Designing a minibinder against the ribonuclease VapC

The starting design is a 76-residue minibinder that lays two helices across a mostly helical surface of the bacterial ribonuclease VapC. Every structure and every change in binding here comes from computation, not from experiment.

Target sequence: MPLYMLDTDISSYIMKRTHEAVLRRLRKTAVSDVCISAITQAELAYGVEVSPRKSQDAEALHEFLRYVQVLGFPSEAGTDYAQIRAHLKQRGTMIGANDLLIAAHARALKLTLVTNNTREFSRVPGLTLENWAAPARAR

Starting binder sequence: SEEGLSPEELRARRKRRREANAEYLVDMVERNSELKREAEETGSPEVQKKYEELDAEIDRKKAEFIRQGEEDAASE

Here is the predicted structure of the unmutated complex.
Amino acid sequence: MPLYMLDTDISSYIMKRTHEAVLRRLRKTAVSDVCISAITQAELAYGVEVSPRKSQDAEALHEFLRYVQVLGFPSEAGTDYAQIRAHLKQRGTMIGANDLLIAAHARALKLTLVTNNTREFSRVPGLTLENWAAPARAR
Amino acid sequence: SEEGLSPEELRARRKRRREANAEYLVDMVERNSELKREAEETGSPEVQKKYEELDAEIDRKKAEFIRQGEEDAASE
């Protein structure tokens, strides 16, 4: 079972090599410990589909998928999704629809969600977060 | 040899191996990216074949490293 699920933005940073801190952490993380949701895979694939550099971005996605496991959205995460959605609606603090699915996925499997969008994902109860893109003094 | 190592020593040794495997996998993928770029720039069938061979090897190694990591977790 993996320990870390990468969100879409962190995954994009790895694909495009835009954040050295993220790359350094990935180099030290066992491949058996790191995954993405199929929802994240779908979002990255859409980004390739609409890219002005489609061939280059398709190759970058191909390479990125070699570093991670891709997990299908499990049926048990539907309960997590419903609970999170209801909680956020009651508080008026809804997050993006795909982010909600990703959060439910990570929470259902008890994985740490790796994200640079900690403000939004911190609204999700029962979700452990890490930010591998954290600035400067994180080495 | 693992004979005679304490449980703590075995866990540490397996952890170092998993971390080395992670770094090796990243290095293989980066090398394969260079081969792909070279094949596209030169049109060389020989470089394209090297790319395809390394690409397949990366798939095999990734699967191996995942299996090893799951075995380690079951032991720890």
């Amino acid at each position: 079972m993996p320990l870390y699920m990468l969100d879409t933005d962190i995954s994009s940073y790895i694909m495009k090599r835009t954040h050295e801190a993220v790359l350094r952490r990935l180099r030290k993380t066992a491949v058996s410990d790191v995954c993405i949701s199929a929802i994240t895979q779908a979002e990255l694939a859409y980004g390739v589909e609409v890219s002005p550099r489609k061939s280059q971005d398709a190759e970058a996605l191909h390479e990125f998928l070699r570093y991670v496991q891709v997990l299908g959205f499990p049926s048990e995460a539907g309960t997590d999704y419903a609970q999170i959605r209801a909680h956020l609606k009651q508080r008026g603090t809804m997050i993006g629809a795909n982010d909600l699915l990703i959060a439910a996925h990570a929470r259902a499997l008890k994985l740490t969600l790796v994200t640079n969008n900690t403000r939004e994902f911190s609204r999700v109860p029962g979700l452990t977060l890490e930010n591998w893109a954290a600035p400067a003094r994180a080495r | 040899s693992e004979e005679g190592l304490s449980p703590e020593e075995l866990r540490a040794r397996r952890k170092r191996r998993r971390e080395a495997n992670a770094e090796y996998l990243v290095d293989m993928v980066e090398r394969n990216s260079e081969l792909k770029r070279e094949a596209e720039e030169t049109g060389s069938p020989e470089v394209q074949k090297k790319y395809e061979e390394l690409d397949a090897e990366i798939d095999r190694k990734k699967a191996e490293f995942i299996r090893q990591g799951e075995e380690d977790a079951a032991s720890e």

On the binder's first helix, L25, V26 and V29 cover a patch that includes target V31 and Y67, while binder D27 and E30 pair with target R27. On the second helix, binder D55, I58, D59 and K62 surround target R66.

What happens with A to S at position 22, K to I at 62 and I to A at 66? Binder A22 rests on target K28, and binder I66 on target V31 and Q69. Binder K62 lies against target V31 and R66 and hydrogen-bonds to the target backbone at L65 and V68.

The variant is predicted to weaken binding greatly, and it cannot be placed reliably on the target. Isoleucine cannot make lysine's side-chain hydrogen bonds, which may matter, but the replacements cannot be judged separately.

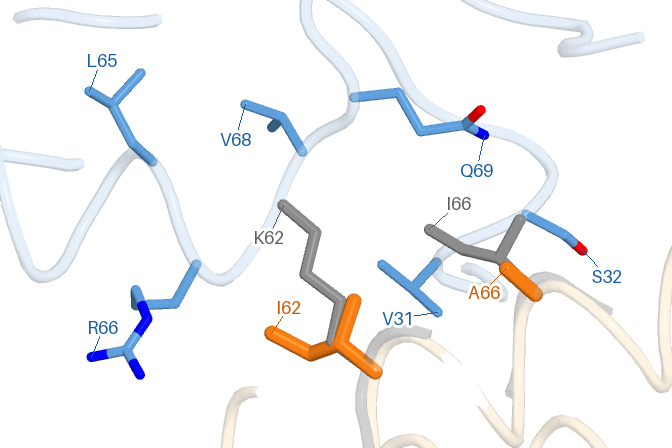
K to I at 62 and I to A at 66 are laid onto the earlier pose, with old side chains gray, new ones orange and target residues, including V31, R66 and Q69, blue. Only one of the repeated predictions is pictured each time, with dashes for its possible hydrogen bonds; a bond that most other predictions lack is treated as absent in the text.

What about E to Q at position 19, V to L at 26 and I to A at 66? Binder E19 only grazes target R27 and K28, V26 sits against target R27 and Y67, and I66 meets target V31 and Q69.

This is computed to be strongly unfavorable. Binder Q19 reaches target K28, but L26 keeps only target Y67, and A66 merely brushes target S32. Binder D27 also loses its salt bridge. Thinner packing on both helices is a plausible cause.

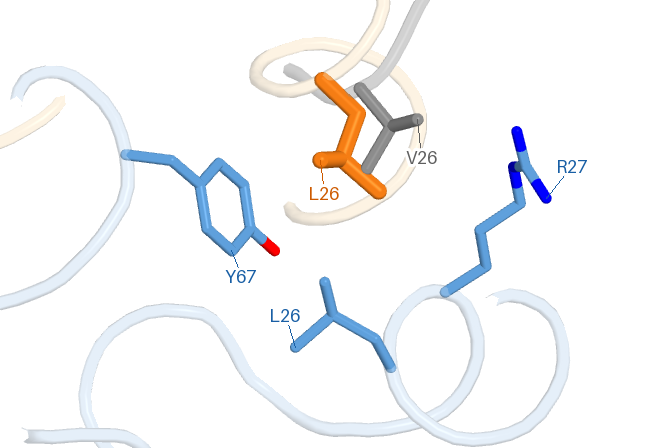
V to L at 26 is shown with target L26, R27 and Y67.

How does E to P at position 30 fare? The glutamate forms salt bridges with target R17 and R27.

It is predicted to strengthen binding, and this becomes the best design so far. Proline hardly meets the target and some contacts disappear, but binder E19, A22 and V26 gain packing on target K28, R27 and L26, respectively. Proline usually disturbs a helix, and here it may let the preceding turns settle differently.

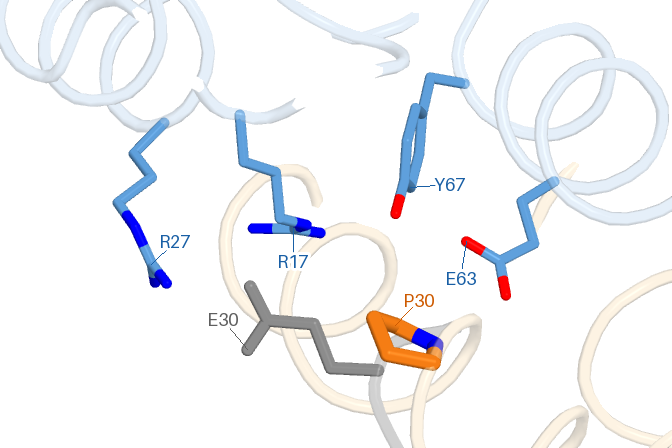
E to P at 30 is shown with target R17, R27, E63 and Y67.

With P30 in place, what does D to A at position 55 do? The aspartate holds target R66 through a salt bridge and a backbone hydrogen bond.

Predicted binding weakens sharply. The hydrogen bond survives and only the salt bridge goes, which suggests that the negative charge matters.

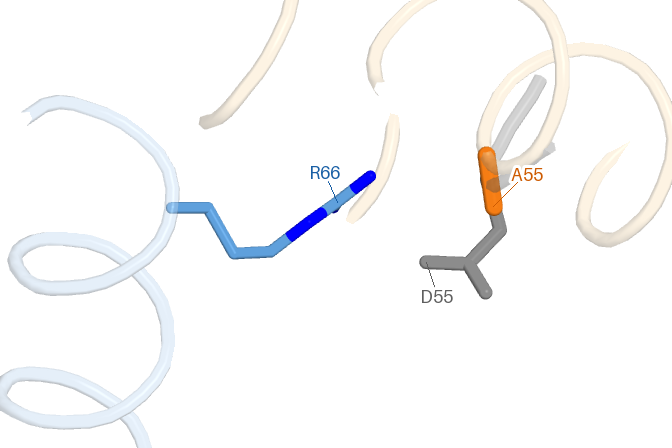
D to A at 55 is shown with target R66.

And G to Y at position 69, where the glycine scarcely reaches target S32?

The replacement is computed to be unfavorable. Tyrosine lies against target S32 and hydrogen-bonds to the backbone of target M1, but the first-helix packing that arrived with P30 is lost. Accommodating the ring may disturb the fit elsewhere.

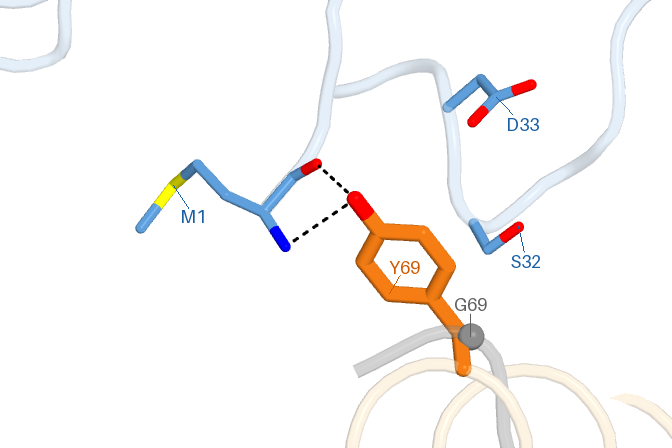
G to Y at 69 is shown with target M1, S32 and D33, the old binder laid onto the new pose.

What follows from L to W at position 25, K to W at 62 and G to T at 69? Binder L25 and K62 both touch target V31, the lysine also engages target R66 and the nearby backbone, and the glycine lies near target S32.

Binding is predicted to be far weaker, with no dependable pose. Two tryptophans may crowd target V31, though the threonine could also contribute.

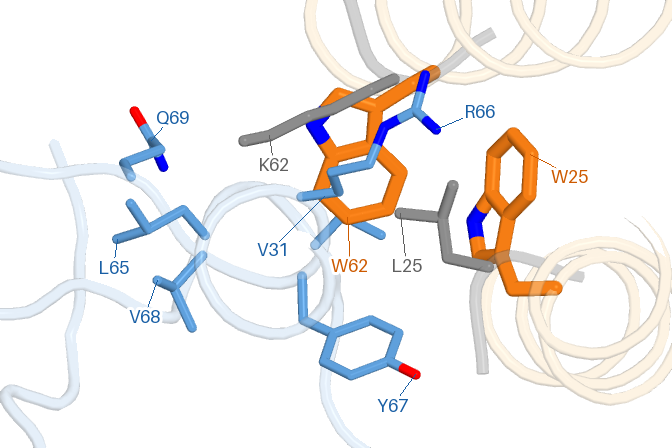
K to W at 62 and L to W at 25 are laid onto the earlier pose near target V31, R66 and Y67.

What if the only replacement is L to F at position 25, where leucine rests on target V31?

This too is computed to be strongly unfavorable. Phenylalanine keeps target V31 and adds Y67, yet binder E19, A22 and V26 lose the packing they gained with P30. The ring probably takes room that the helix needs.

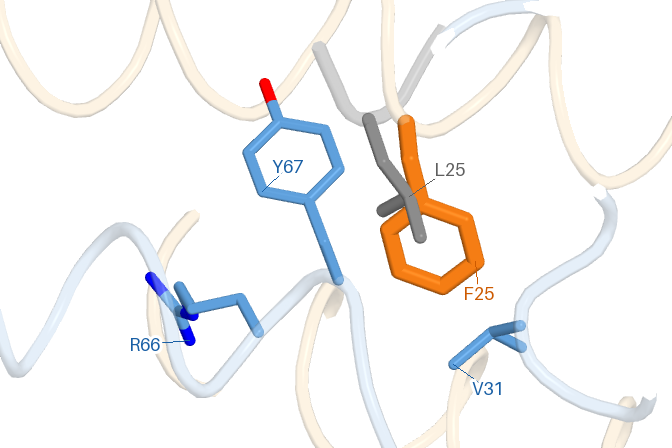
L to F at 25 is shown with target V31, R66 and Y67.

Binder I58 leans on target R66, so what comes of I to Q at position 58?

It is predicted to weaken binding, although glutamine still touches the arginine and contacts appear elsewhere, including a hydrogen bond from binder D55 to target H62. The contacts do not explain the loss; perhaps a nonpolar neighbor better suits the arginine's carbon chain.

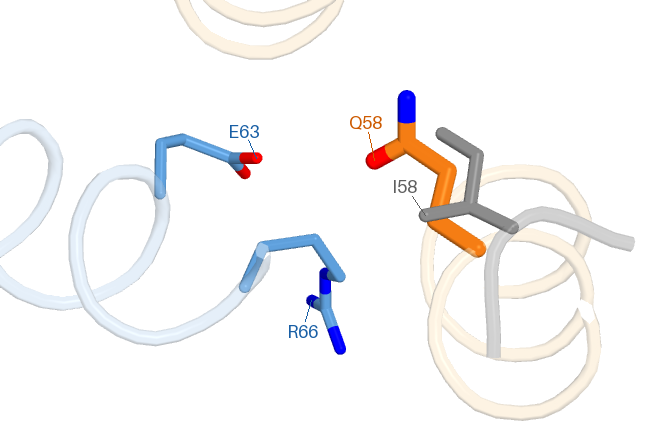
I to Q at 58 is shown with target E63 and R66.

What about E to Y at position 23, where glutamate lies against target R27?

The computed effect is unfavorable. Tyrosine finds no lasting partner, and the binder shifts: its Y24 bonds to the backbone of target R66, while its R18, E19 and A22 lose packing. The glutamate may help keep the helix in register.

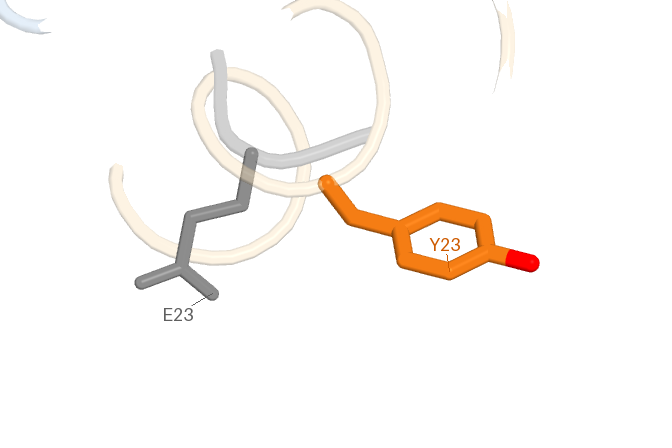
E to Y at 23 is shown with the old binder laid onto the new pose and no target residue near enough to draw.

How does D to S at position 59 turn out? This aspartate forms a salt bridge with target R66.

Binding is predicted to weaken greatly. Serine hydrogen-bonds to the same arginine, but a neutral partner seems a poor substitute for a charged one, echoing position 55.

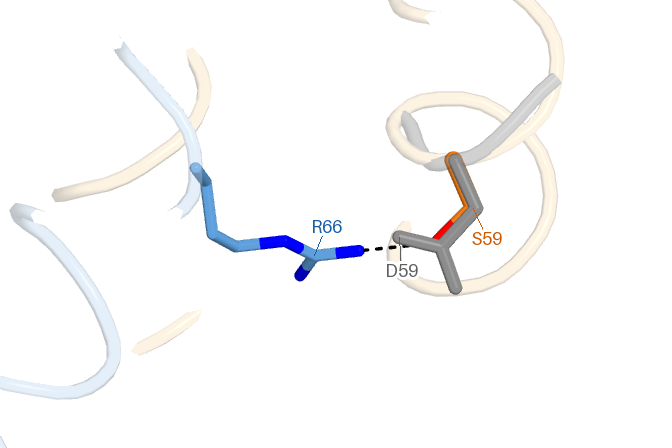
D to S at 59 is shown with target R66.

What does F to N at position 65 do, given that the ring touches target V31?

It is computed to be unfavorable. Asparagine still reaches the valine, while binder A22 loses target R27. A small polar amide probably covers a nonpolar side chain less well.

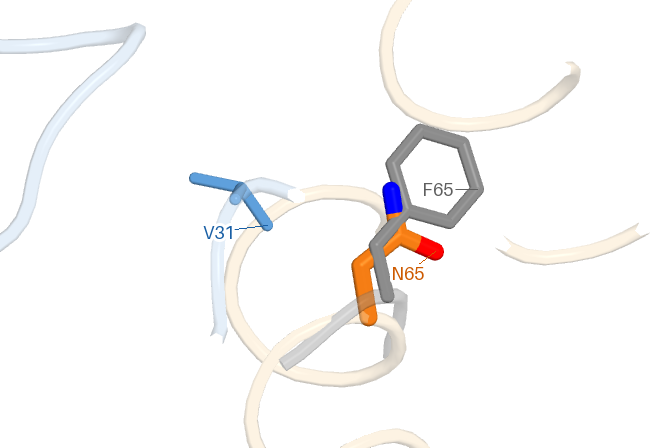
F to N at 65 is shown with target V31.

And I to Y at position 66, where isoleucine now rests on target Q69?

The prediction is much weaker binding. Tyrosine contacts target V31, S32 and Q69 and hydrogen-bonds to the Q69 backbone, so lost contacts are not the explanation. Its bulk may strain the fit.

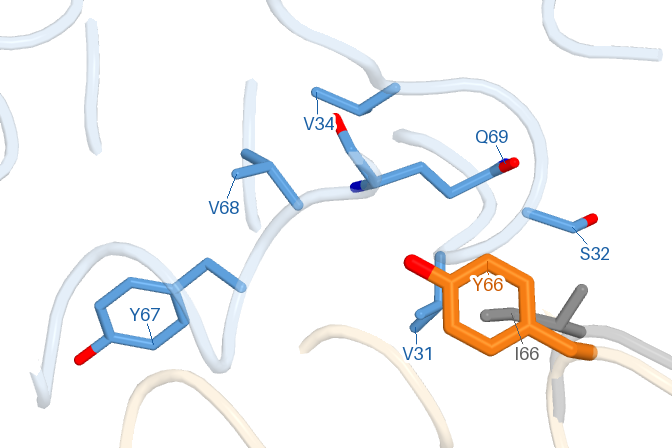
I to Y at 66 is shown with target residues including V31, S32 and Q69.

What happens with G to L at position 69, at the fringe of target S32?

This is computed to be highly unfavorable, and no trustworthy pose emerges. Glycine seems preferred at this spot, though size alone cannot explain why leucine fares worse than tyrosine.

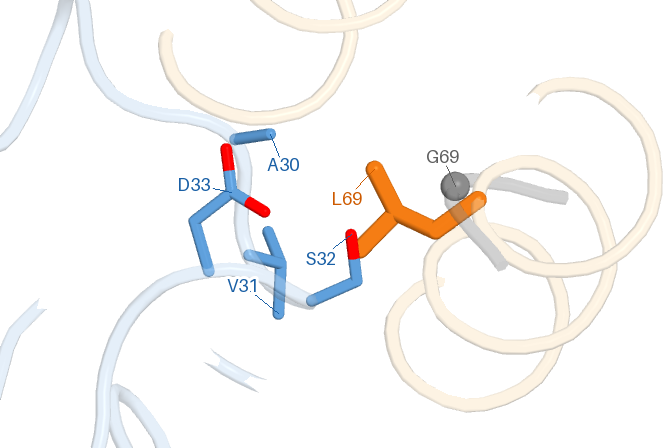
G to L at 69 is laid onto the earlier pose beside target A30, V31, S32 and D33.

What about V to F at position 26? The valine sits against target L26 and R27 and has a backbone hydrogen bond to target R17.

The replacement is predicted to strengthen binding and joins P30 in the best design so far. The ring contacts target L23, R27 and Y67, while binder A22 trades target R27 for T29 and binder L25 gains target Y67. Phenylalanine likely fills a largely nonpolar hollow more fully than valine.

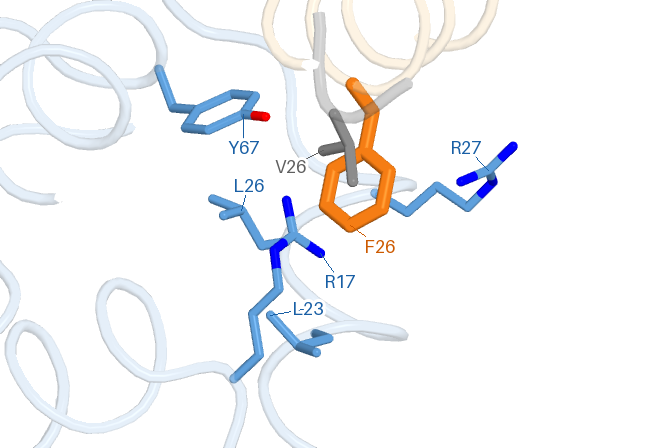
V to F at 26 is shown with target R17, L23, L26, R27 and Y67.

How do A to G at position 22, F to L at 26 and P to E at 30 fare together? The alanine touches target K28 and T29, the ring meets target L23, R27 and Y67, and the proline skims target R17 and Y67.

Predicted binding falls steeply. Binder E30 recovers its salt bridges and G22 makes a backbone hydrogen bond to target Y67, but the leucine misses target L23. Removing two favorable residues probably hurts, and glycine may also loosen the helix.

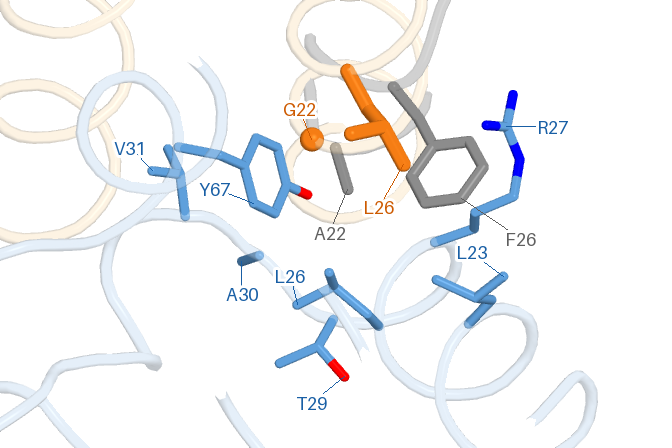
F to L at 26 and A to G at 22 are shown with target residues including L23, R27, T29 and Y67.

What of R to K at position 11, E to Q at 19 and A to Q at 22? Binder R11 has no stable target contact, E19 grazes target R27 and K28, and A22 rests on target K28 and T29.

The variant is computed to be favorable, and all three replacements are carried forward. Binder K11 and Q19 engage the target as little as their predecessors. Binder Q22, however, hydrogen-bonds to the target backbone at L26, T29, V31 and Y67 and nestles against the target loop from T29 to V31. An amide can both donate and accept hydrogen bonds, which suits exposed backbone, but no variant isolates its contribution.

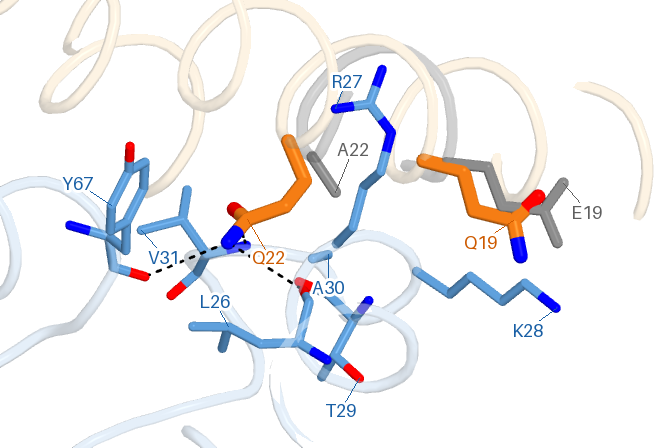
A to Q at 22 and E to Q at 19 are shown with target L26 through V31 and Y67.

What does K to Y at position 62 do? The lysine lies along target V31 and R66 and bonds to the backbone of target L65 and V68.

It is predicted to weaken binding. Tyrosine keeps the packing and bonds to the backbone of target V68 and Q69, but binder Q22 loses its bond to target Y67, and binder D27 its salt bridge. A slim, flexible amine probably fits this backbone better.

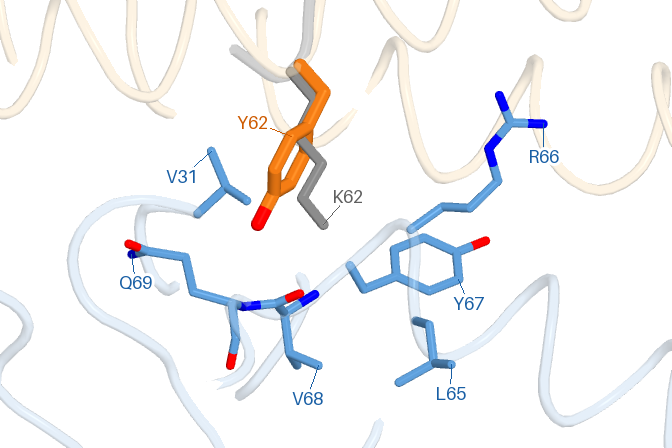
K to Y at 62 is shown with target V31 and L65 through Q69.

The best design overall carries K11, Q19, Q22, F26 and P30, and is predicted to bind far more strongly than the start, in a confidently modelled pose.

Final binder sequence: SEEGLSPEELKARRKRRRQANQEYLFDMVPRNSELKREAEETGSPEVQKKYEELDAEIDRKKAEFIRQGEEDAASE

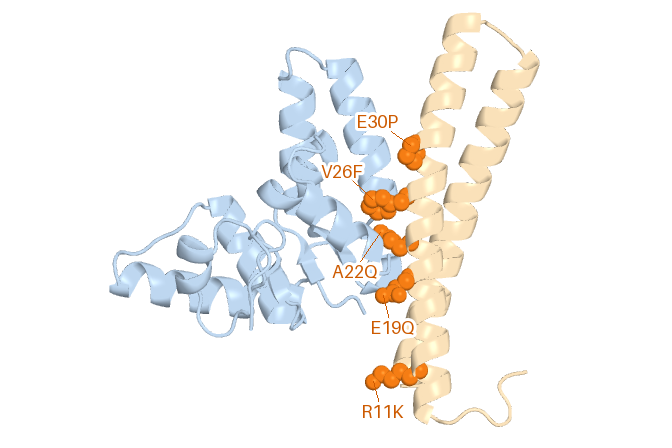
The final complex is shown with the target pale blue, the binder pale orange and side chains that differ from the start as orange spheres.

So what does VapC want from a binder? The predictions favor enclosing target R66 with acidic side chains at binder positions 55 and 59, a nonpolar one at 58 and lysine at 62. On the first helix, they favor phenylalanine at 26 against target R27 and Y67, proline over glutamate at 30, and glutamate over tyrosine at 23. Glutamine at 22, reaching the target backbone, looks useful, though it is tested only alongside other replacements.

Around target V31 and S32, the predictions favor keeping binder L25, F65, I66 and G69. They argue against removing the charges beside target R66, making positions 58 or 65 polar, and adding bulk at 25, 62, 66 or 69, even where the larger side chain makes new contacts.